Student: The target is a STAS/SEC14 domain-containing protein from Flavobacteriaceae, possibly a single domain of it. The binder is a 92-residue miniprotein.

Target sequence: MLSSFSFADDTVGFLIEGKFDDSLVENLTKRISEKLEHFDRINLYLEDSNIEDFSILALIKEIIFKMEHSKRFYKIALVSDRKWVQLCGKIEGIIMDAEIKNFDSEDRMDAIAWIAQKK

Starting binder: EEEEEEEEEEESSEEDEEFFLMLFLRIEEVKRTGRDEEEIEELMLEFIEELKRFKRRGGSRRGILRFLKRQLRRLERDFEEENEEFEREFLQ

This is the structural model for those sequences.
Amino acid sequence: MLSSFSFADDTVGFLIEGKFDDSLVENLTKRISEKLEHFDRINLYLEDSNIEDFSILALIKEIIFKMEHSKRFYKIALVSDRKWVQLCGKIEGIIMDAEIKNFDSEDRMDAIAWIAQKK
Amino acid sequence: EEEEEEEEEEESSEEDEEFFLMLFLRIEEVKRTGRDEEEIEELMLEFIEELKRFKRRGGSRRGILRFLKRQLRRLERDFEEENEEFEREFLQ
């Protein structure tokens, strides 16, 4: 399940729960692409609200999408208490130009503040 | 101090690609058997170290993107083959 919100015009946030599969990634990338129709670059907030399972195919597809649009992101915040999600952030940090930071769930307000800082 | 020979090779080697394919398949196997998340984390750390080596050898973002797209296609074929084998065995 994918819930979205925005706390600034050039920012989009997502709460992710359930299965991180092809269907979720298609929905996620579609919504990001829609935001990119109105802004040259955006910030992303991605929160693991309760991911129960994941597909390695879906993870790779999401990474590919981000790399294909690498110049279209300023900051990406990943919010999760789970180490495998935090490792995804490290992988993305190696391969993308955008600033990518991991935050524990108790620090989600710090993640929002960090994204809101001027670039 | 360092050899300045500009390395022209930006693409991954066949050995690198086989290593990563095995790593991704191993992650899915660990998930399927219900094993410890710590093993998945260790496999992802290995992936991270290999990515760092690739970038140090002059790997470009475009090169990494081509690599990931190739791995995605290989993984899709492997999962499709596993599903067909599972269906054959399960239906018998």

Where does the binder sit?

Tutor: Its three helices cover a largely hydrophobic, helical surface, spanning roughly target Asp53 to Glu68 and Lys83 to Asp97. All structures and binding effects here are computed, and none is measured. Each mutant carries replacements in the binder and is compared with the parent, the best design so far.

Student: Is E41I+I48F likely to gain or lose affinity?

Tutor: Likely neither. In the binder's second helix, both positions give up target Leu87. Ile41 keeps target Lys83, while the larger Phe48 keeps target Ile91 and adds Lys90 and Ile94. Gains and losses may cancel, and the parent stays.

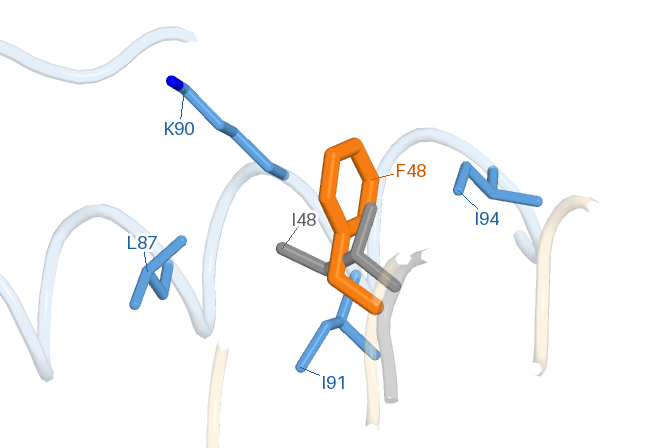
I48F near target Leu87, Lys90, Ile91 and Ile94, with the old side chain gray, the new one orange and target residues blue. Here and below, any dashes link polar atoms that lie close in one sampled model; some don't hold up in repeat predictions, and the text doesn't count them.

Student: What is the expected affinity change for E41D+R61Y?

Tutor: None to speak of. The shorter binder Asp41 exchanges target Leu87 for a hydrogen bond to the Trp84 backbone. In the third helix, binder Tyr61 lies against target Met67, giving up arginine's salt bridge to Asp97. Neither is kept.

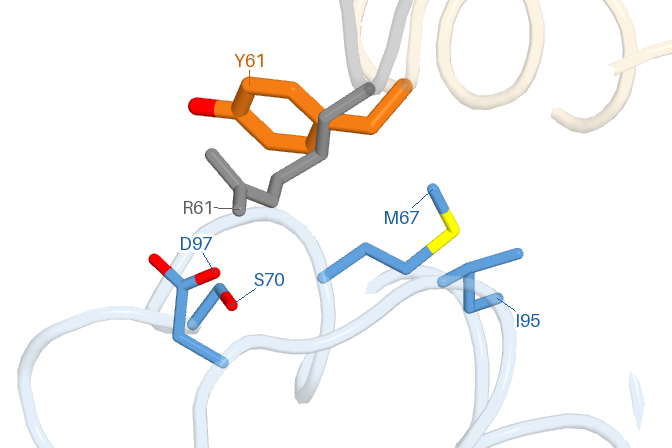
R61Y with target Met67, Ser70, Ile95 and Asp97.

Student: Does predicted binding rise after F24L+E41W+L51F+R61E?

Tutor: No, it falls sharply, and no reliable complex emerges. Shrinking binder Phe24 may uncover target Ile56 and Ile60, and binder Glu61 could repel target Asp97. Bulkier residues at binder positions 41 and 51 might also crowd the interface. No single cause is isolated.

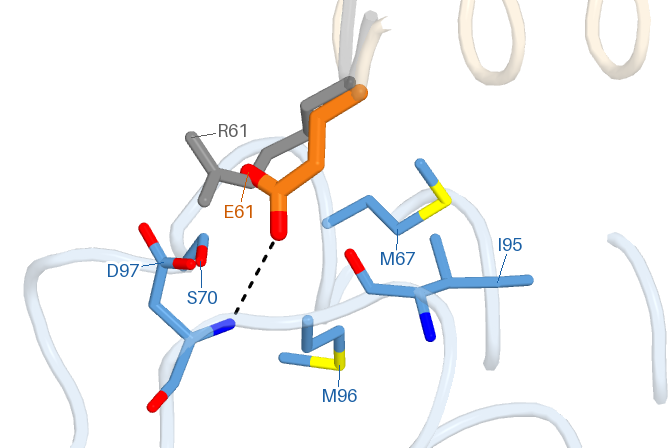
R61E with target Met67, Ser70, Ile95, Met96 and Asp97.

Student: Does M44F+I48E represent an improvement in modelled binding?

Tutor: Yes, and it becomes the parent. In the second helix, binder Phe44 keeps methionine's contacts with target Trp84, Leu87 and Cys88 and also reaches Phe54 and Leu59, so the ring seems to fill this hydrophobic patch better. Binder Glu48 trades target Leu87 for Lys90, a suitable neighbour for an acid. The credit belongs to the pair.

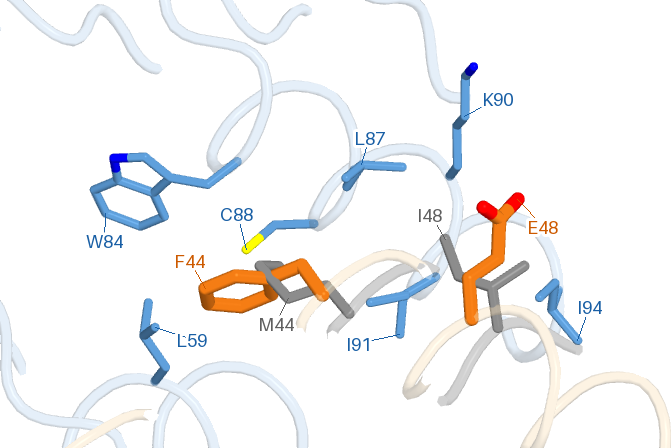
M44F+I48E with target Leu59, Trp84, Leu87, Cys88, Lys90, Ile91 and Ile94.

Student: Is predicted binding preserved, improved or reduced following F47N+K52L?

Tutor: Greatly reduced, with no dependable placement of the binder. In the parent, Phe47 touches target Ile60 and Ile91, and Lys52 lies against target Ile94. A small polar asparagine plausibly suits those isoleucines poorly, though the leucine may contribute.

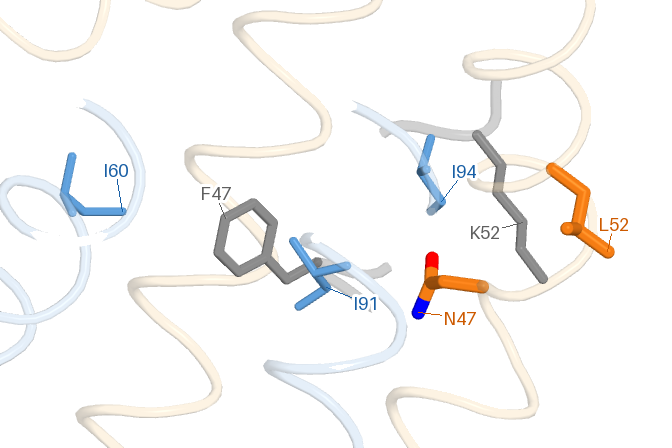
F47N+K52L laid onto the parent's pose, with target Ile60, Ile91 and Ile94.

Student: Is I27A+L51K+L65V+F79L likely to gain or lose affinity?

Tutor: Likely to lose a great deal, and the binding mode is unresolved. Binder positions 27, 65 and 79 all shrink where they cover target residues such as Phe54, Ile64 and Leu57. Binder Lys51 brings a charge to where leucine meets target Ile95. Any of these could hurt.

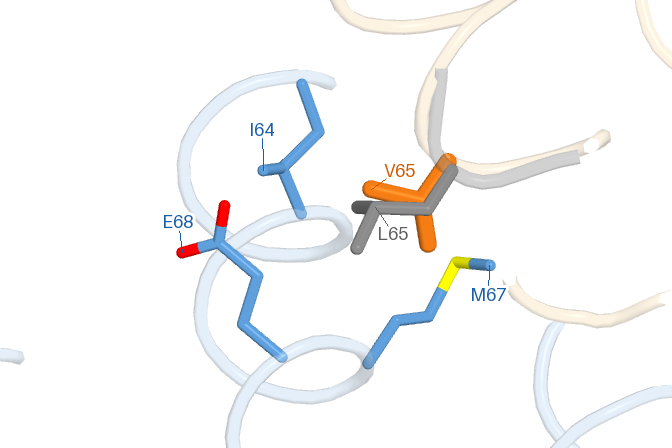
L65V with target Ile64, Met67 and Glu68.

Student: What affinity change is expected for F44I+F47Y?

Tutor: A large decrease, without a credible complex. Binder position 44 loses the ring that spans target Phe54 to Cys88, and position 47 gains a hydroxyl near target Ile60 and Ile91. Poorer filling or a buried polar group could be responsible.

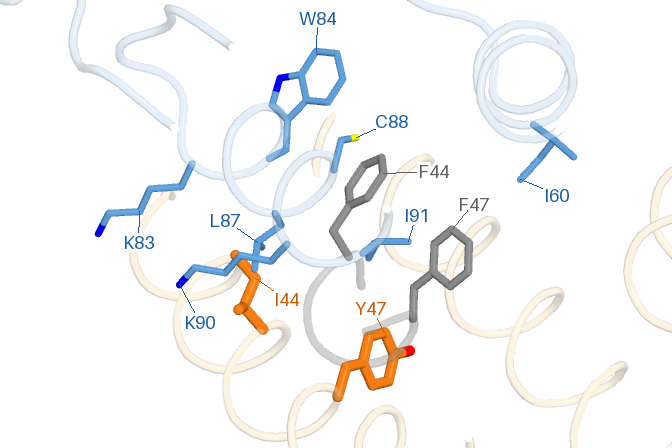
F44I+F47Y laid onto the parent's pose, with target residues including Ile60, Trp84, Leu87 and Ile91.

Student: Does modelled binding rise after I27L?

Tutor: No, it falls. In the first helix, binder Ile27 touches target Phe54 and Ile56, whereas leucine keeps only Ile56. Binder Glu37 also loses target Trp84, and binder Phe47 loses target Ile60. The two side chains are the same size, so branching probably matters.

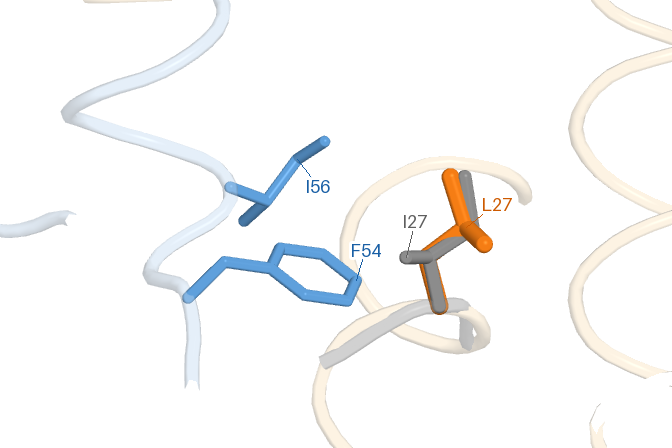
I27L with target Phe54 and Ile56.

Student: Is F44L a predicted improvement?

Tutor: No, a regression. Binder Leu44 keeps target Trp84 and Leu87 and picks up Ile91, but lets go of Phe54, Leu59 and Cys88. This lone replacement suggests that hydrophobicity is insufficient without the ring's reach.

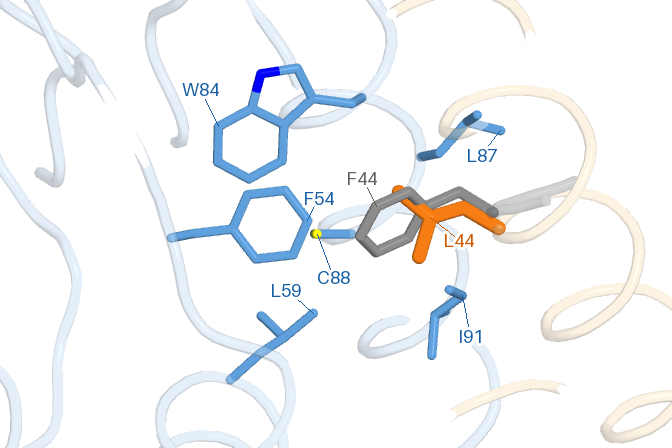
F44L with target Phe54, Leu59, Trp84, Leu87, Cys88 and Ile91.

Student: Is computed binding preserved, improved or reduced following F47L+R61T?

Tutor: Preserved, and the parent stays. Binder Leu47 keeps target Ile91 but loses Ile60. Binder Thr61 only grazes target Met67 and Ile95, without arginine's backbone hydrogen bond to Ile95 or salt bridge to Asp97. Those polar links appear dispensable here, perhaps because water competes for them.

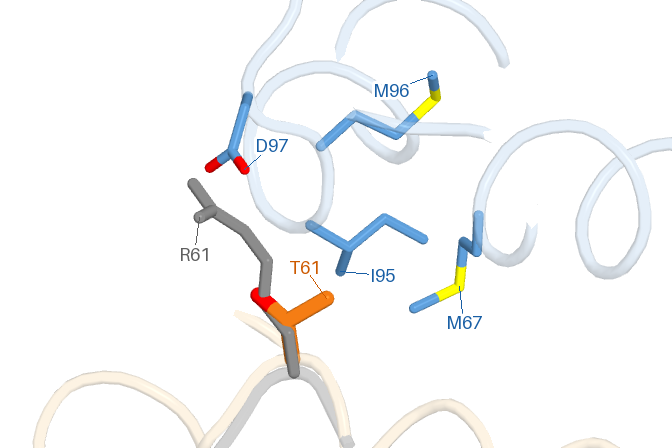
R61T with target Met67, Ile95, Met96 and Asp97.

Student: Is L21F likely to gain or lose affinity?

Tutor: Likely to gain, and it becomes the parent. Neither side chain at this first-helix position touches the target consistently, and binder Phe47 even loses target Ile60. The contacts do not explain the gain.

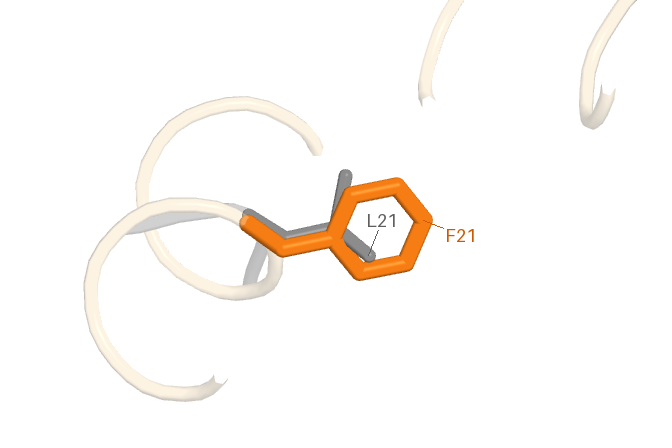
L21F, with no target residue close enough to be drawn.

Student: What is the expected affinity change for K31R+F44A?

Tutor: A large decrease. Binder Arg31 reproduces lysine's salt bridge to target Asp53 and backbone hydrogen bond to Phe54. Binder Ala44 retains only target Leu87. The emptied hydrophobic patch is the likelier cause, in keeping with F44L.

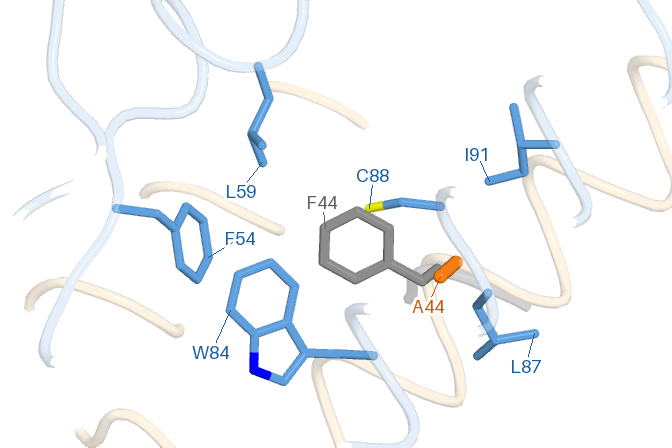
F44A with target Phe54, Leu59, Trp84, Leu87, Cys88 and Ile91.

Student: Does predicted binding rise after E41D+D78K?

Tutor: Yes, it rises, and both are carried forward. Binder Asp41 stays against target Lys83 and adds a hydrogen bond to the Trp84 backbone, while binder Leu51 gains target Ile95. Position 78, in the third helix, has no lasting target contact with either charge. The hydrogen bond may help, but it also forms in the neutral E41D+R61Y, so aspartate cannot take sole credit.

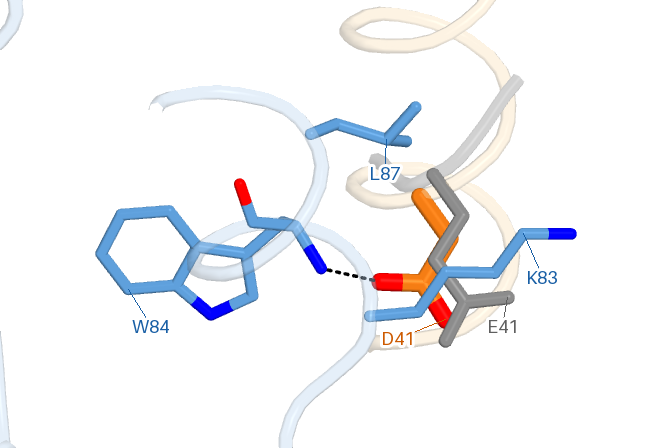
E41D with target Lys83, Trp84 and Leu87.

Student: Does F44L+F47N+R61Q+E76G improve modelled binding?

Tutor: No, it is a severe regression with no trustworthy pose. The binder loses rings that touch target Trp84 and Ile91, plus the charges that pair with target Asp97 and Lys61. Glycine may also loosen the third helix. F44L is already unfavourable alone, but the other shares are unknown.

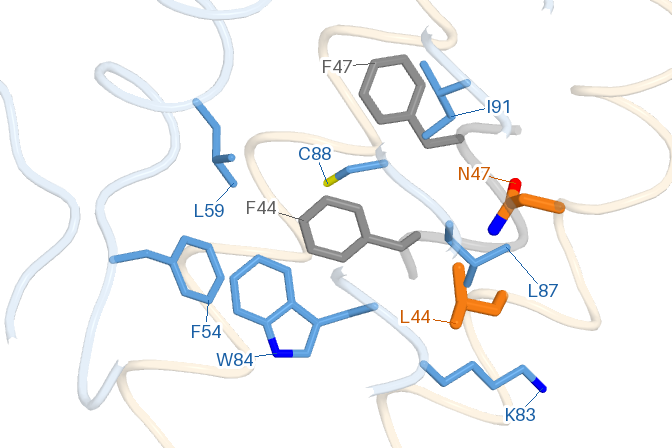
F44L+F47N laid onto the parent's pose, with target residues including Phe54, Trp84, Leu87 and Ile91.

Student: Is predicted binding preserved, improved or reduced following E28M+F44Y?

Tutor: Much reduced, and the binder shifts position. Its Glu28 hydrogen bonds to the target Ile56 backbone in the parent, whereas Met28 ends up against target Leu59, Trp84 and Leu87. Binder Tyr44 touches only target Lys83 and Leu87. Losing the hydrogen bond or adding a hydroxyl to the hydrophobic patch could each drive the move.

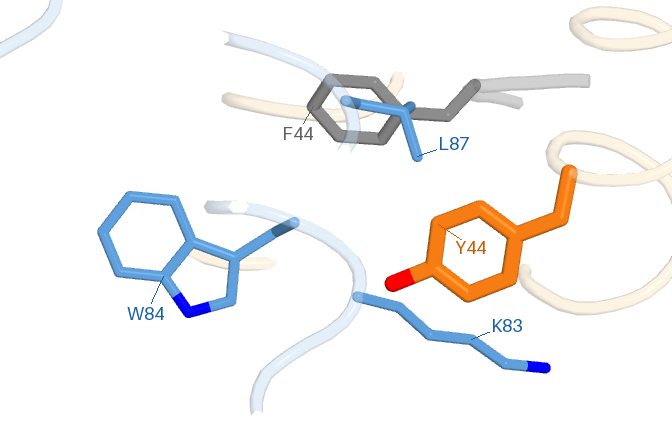
F44Y with the old binder laid onto the new pose, beside target Lys83, Trp84 and Leu87.

Student: Is I27A+L45M+R61A+I64L likely to gain or lose affinity?

Tutor: Likely to lose heavily. Binder Ala27 loses target Phe54, and binder Ala61 gives up target Ile95 and Asp97. Binder Met45 and Leu64 keep their predecessors' contacts. Since other mutants tolerate losing the arginine and I27L alone is unfavourable, position 27 is a reasonable suspect.

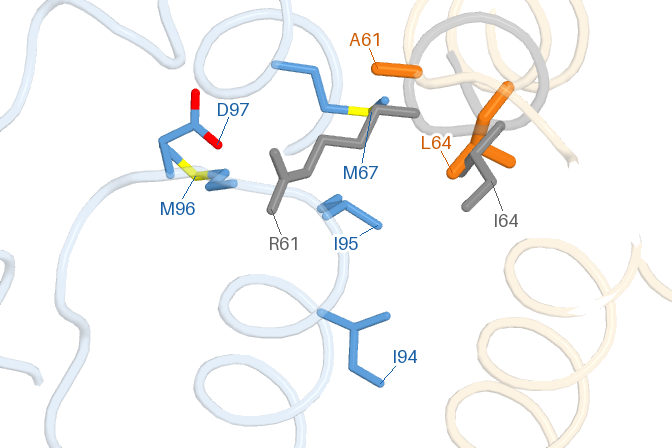
R61A+I64L with target Met67, Ile94, Ile95, Met96 and Asp97.

Student: What affinity change is expected for K31R+L51T+K55L+Q71I?

Tutor: An increase, making this the parent. Binder Arg31 keeps target Asp53 and Phe54. Binder Thr51 keeps target Ile94 but loses Ile95, and Leu55 rests on that same Ile94 without lysine's backbone hydrogen bond. Binder Ile71 just brushes target Ile60, while binder Phe47 gains target Ile63. More nonpolar cover may help, but no replacement is isolated.

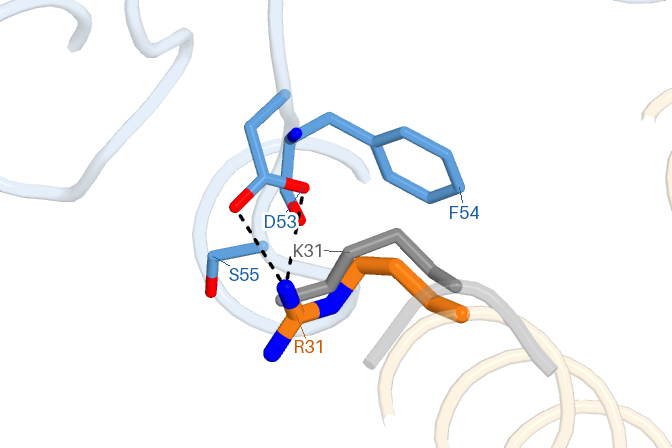
K31R with target Asp53, Phe54 and Ser55.

Student: Does computed binding rise after L72A?

Tutor: No, it stays flat, and leucine is retained. In the third helix, binder Leu72 lies against target Leu57, Ile60, Lys61 and Ile64, while alanine makes only faint contact. The contacts do not explain this tolerance, so a well-connected residue need not be essential.

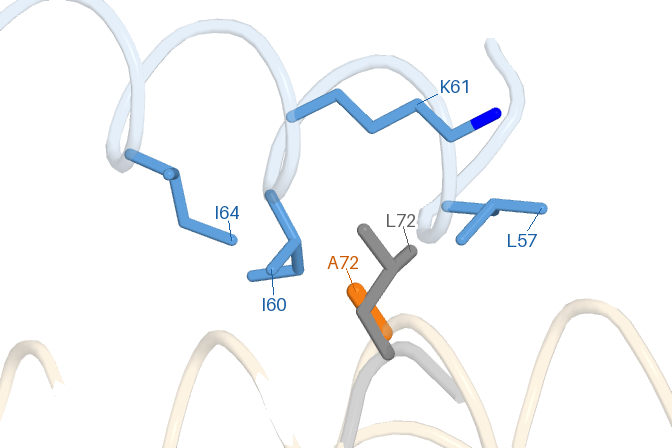
L72A with target Leu57, Ile60, Lys61 and Ile64.

Student: Is F24Y+T51N+L55F+K69A a predicted improvement?

Tutor: No, a major regression with no convincing complex. Binder Tyr24 adds a hydroxyl near target Ile56 and Ile60, positions 51 and 55 change shape beside target Ile94, and binder Ala69 cannot form lysine's salt bridge to target Glu68. Their effects cannot be separated.

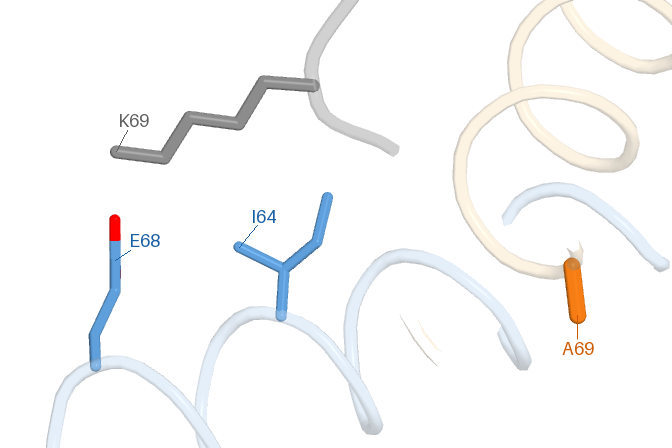
K69A laid onto the parent's pose, with target Ile64 and Glu68.

Student: Which design is best overall?

Tutor: The one carrying L21F+K31R+E41D+M44F+I48E+L51T+K55L+Q71I+D78K. It is predicted to bind far better than the start, with a confidently modelled interface.

Final binder: EEEEEEEEEEESSEEDEEFFFMLFLRIEEVRRTGRDEEEIDELFLEFEEETKRFLRRGGSRRGILRFLKRILRRLERKFEEENEEFEREFLQ

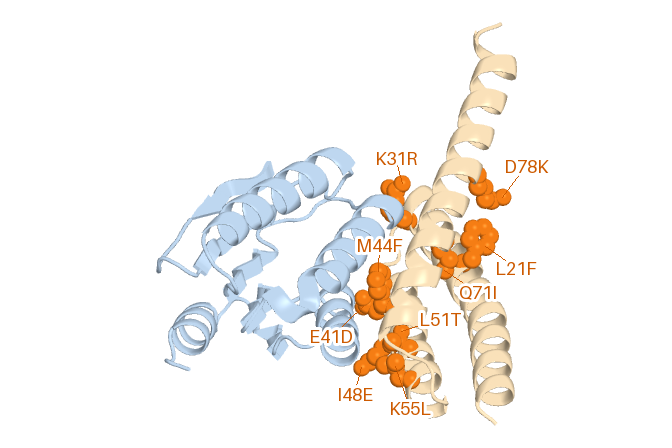
The final complex, with the target pale blue, the binder pale orange and side chains that differ from the start as orange spheres.

Student: What does this target want from a binder?

Tutor: The predictions favour well-fitted hydrophobic side chains. The clearest cases are binder Phe44, against target Leu59, Trp84, Leu87 and Cys88, and binder Ile27, against target Phe54 and Ile56. Binder Phe24 and Phe47 add nonpolar cover, with leucine apparently acceptable at 47. Phenylalanine is also favoured at 21, for no evident interface reason.

Around that core, the best design pairs binder Arg31 with target Asp53, binder Asp41 with the target Trp84 backbone, and binder Glu48 with target Lys90, though none is tested alone. Binder positions 61 and 72 appear more forgiving than their contacts suggest.

The predictions argue against leucine at binder position 27 or 44. On the weaker evidence of combined replacements, they also discourage alanine at either, isoleucine at 44, and polar groups at 24, 44 or 47.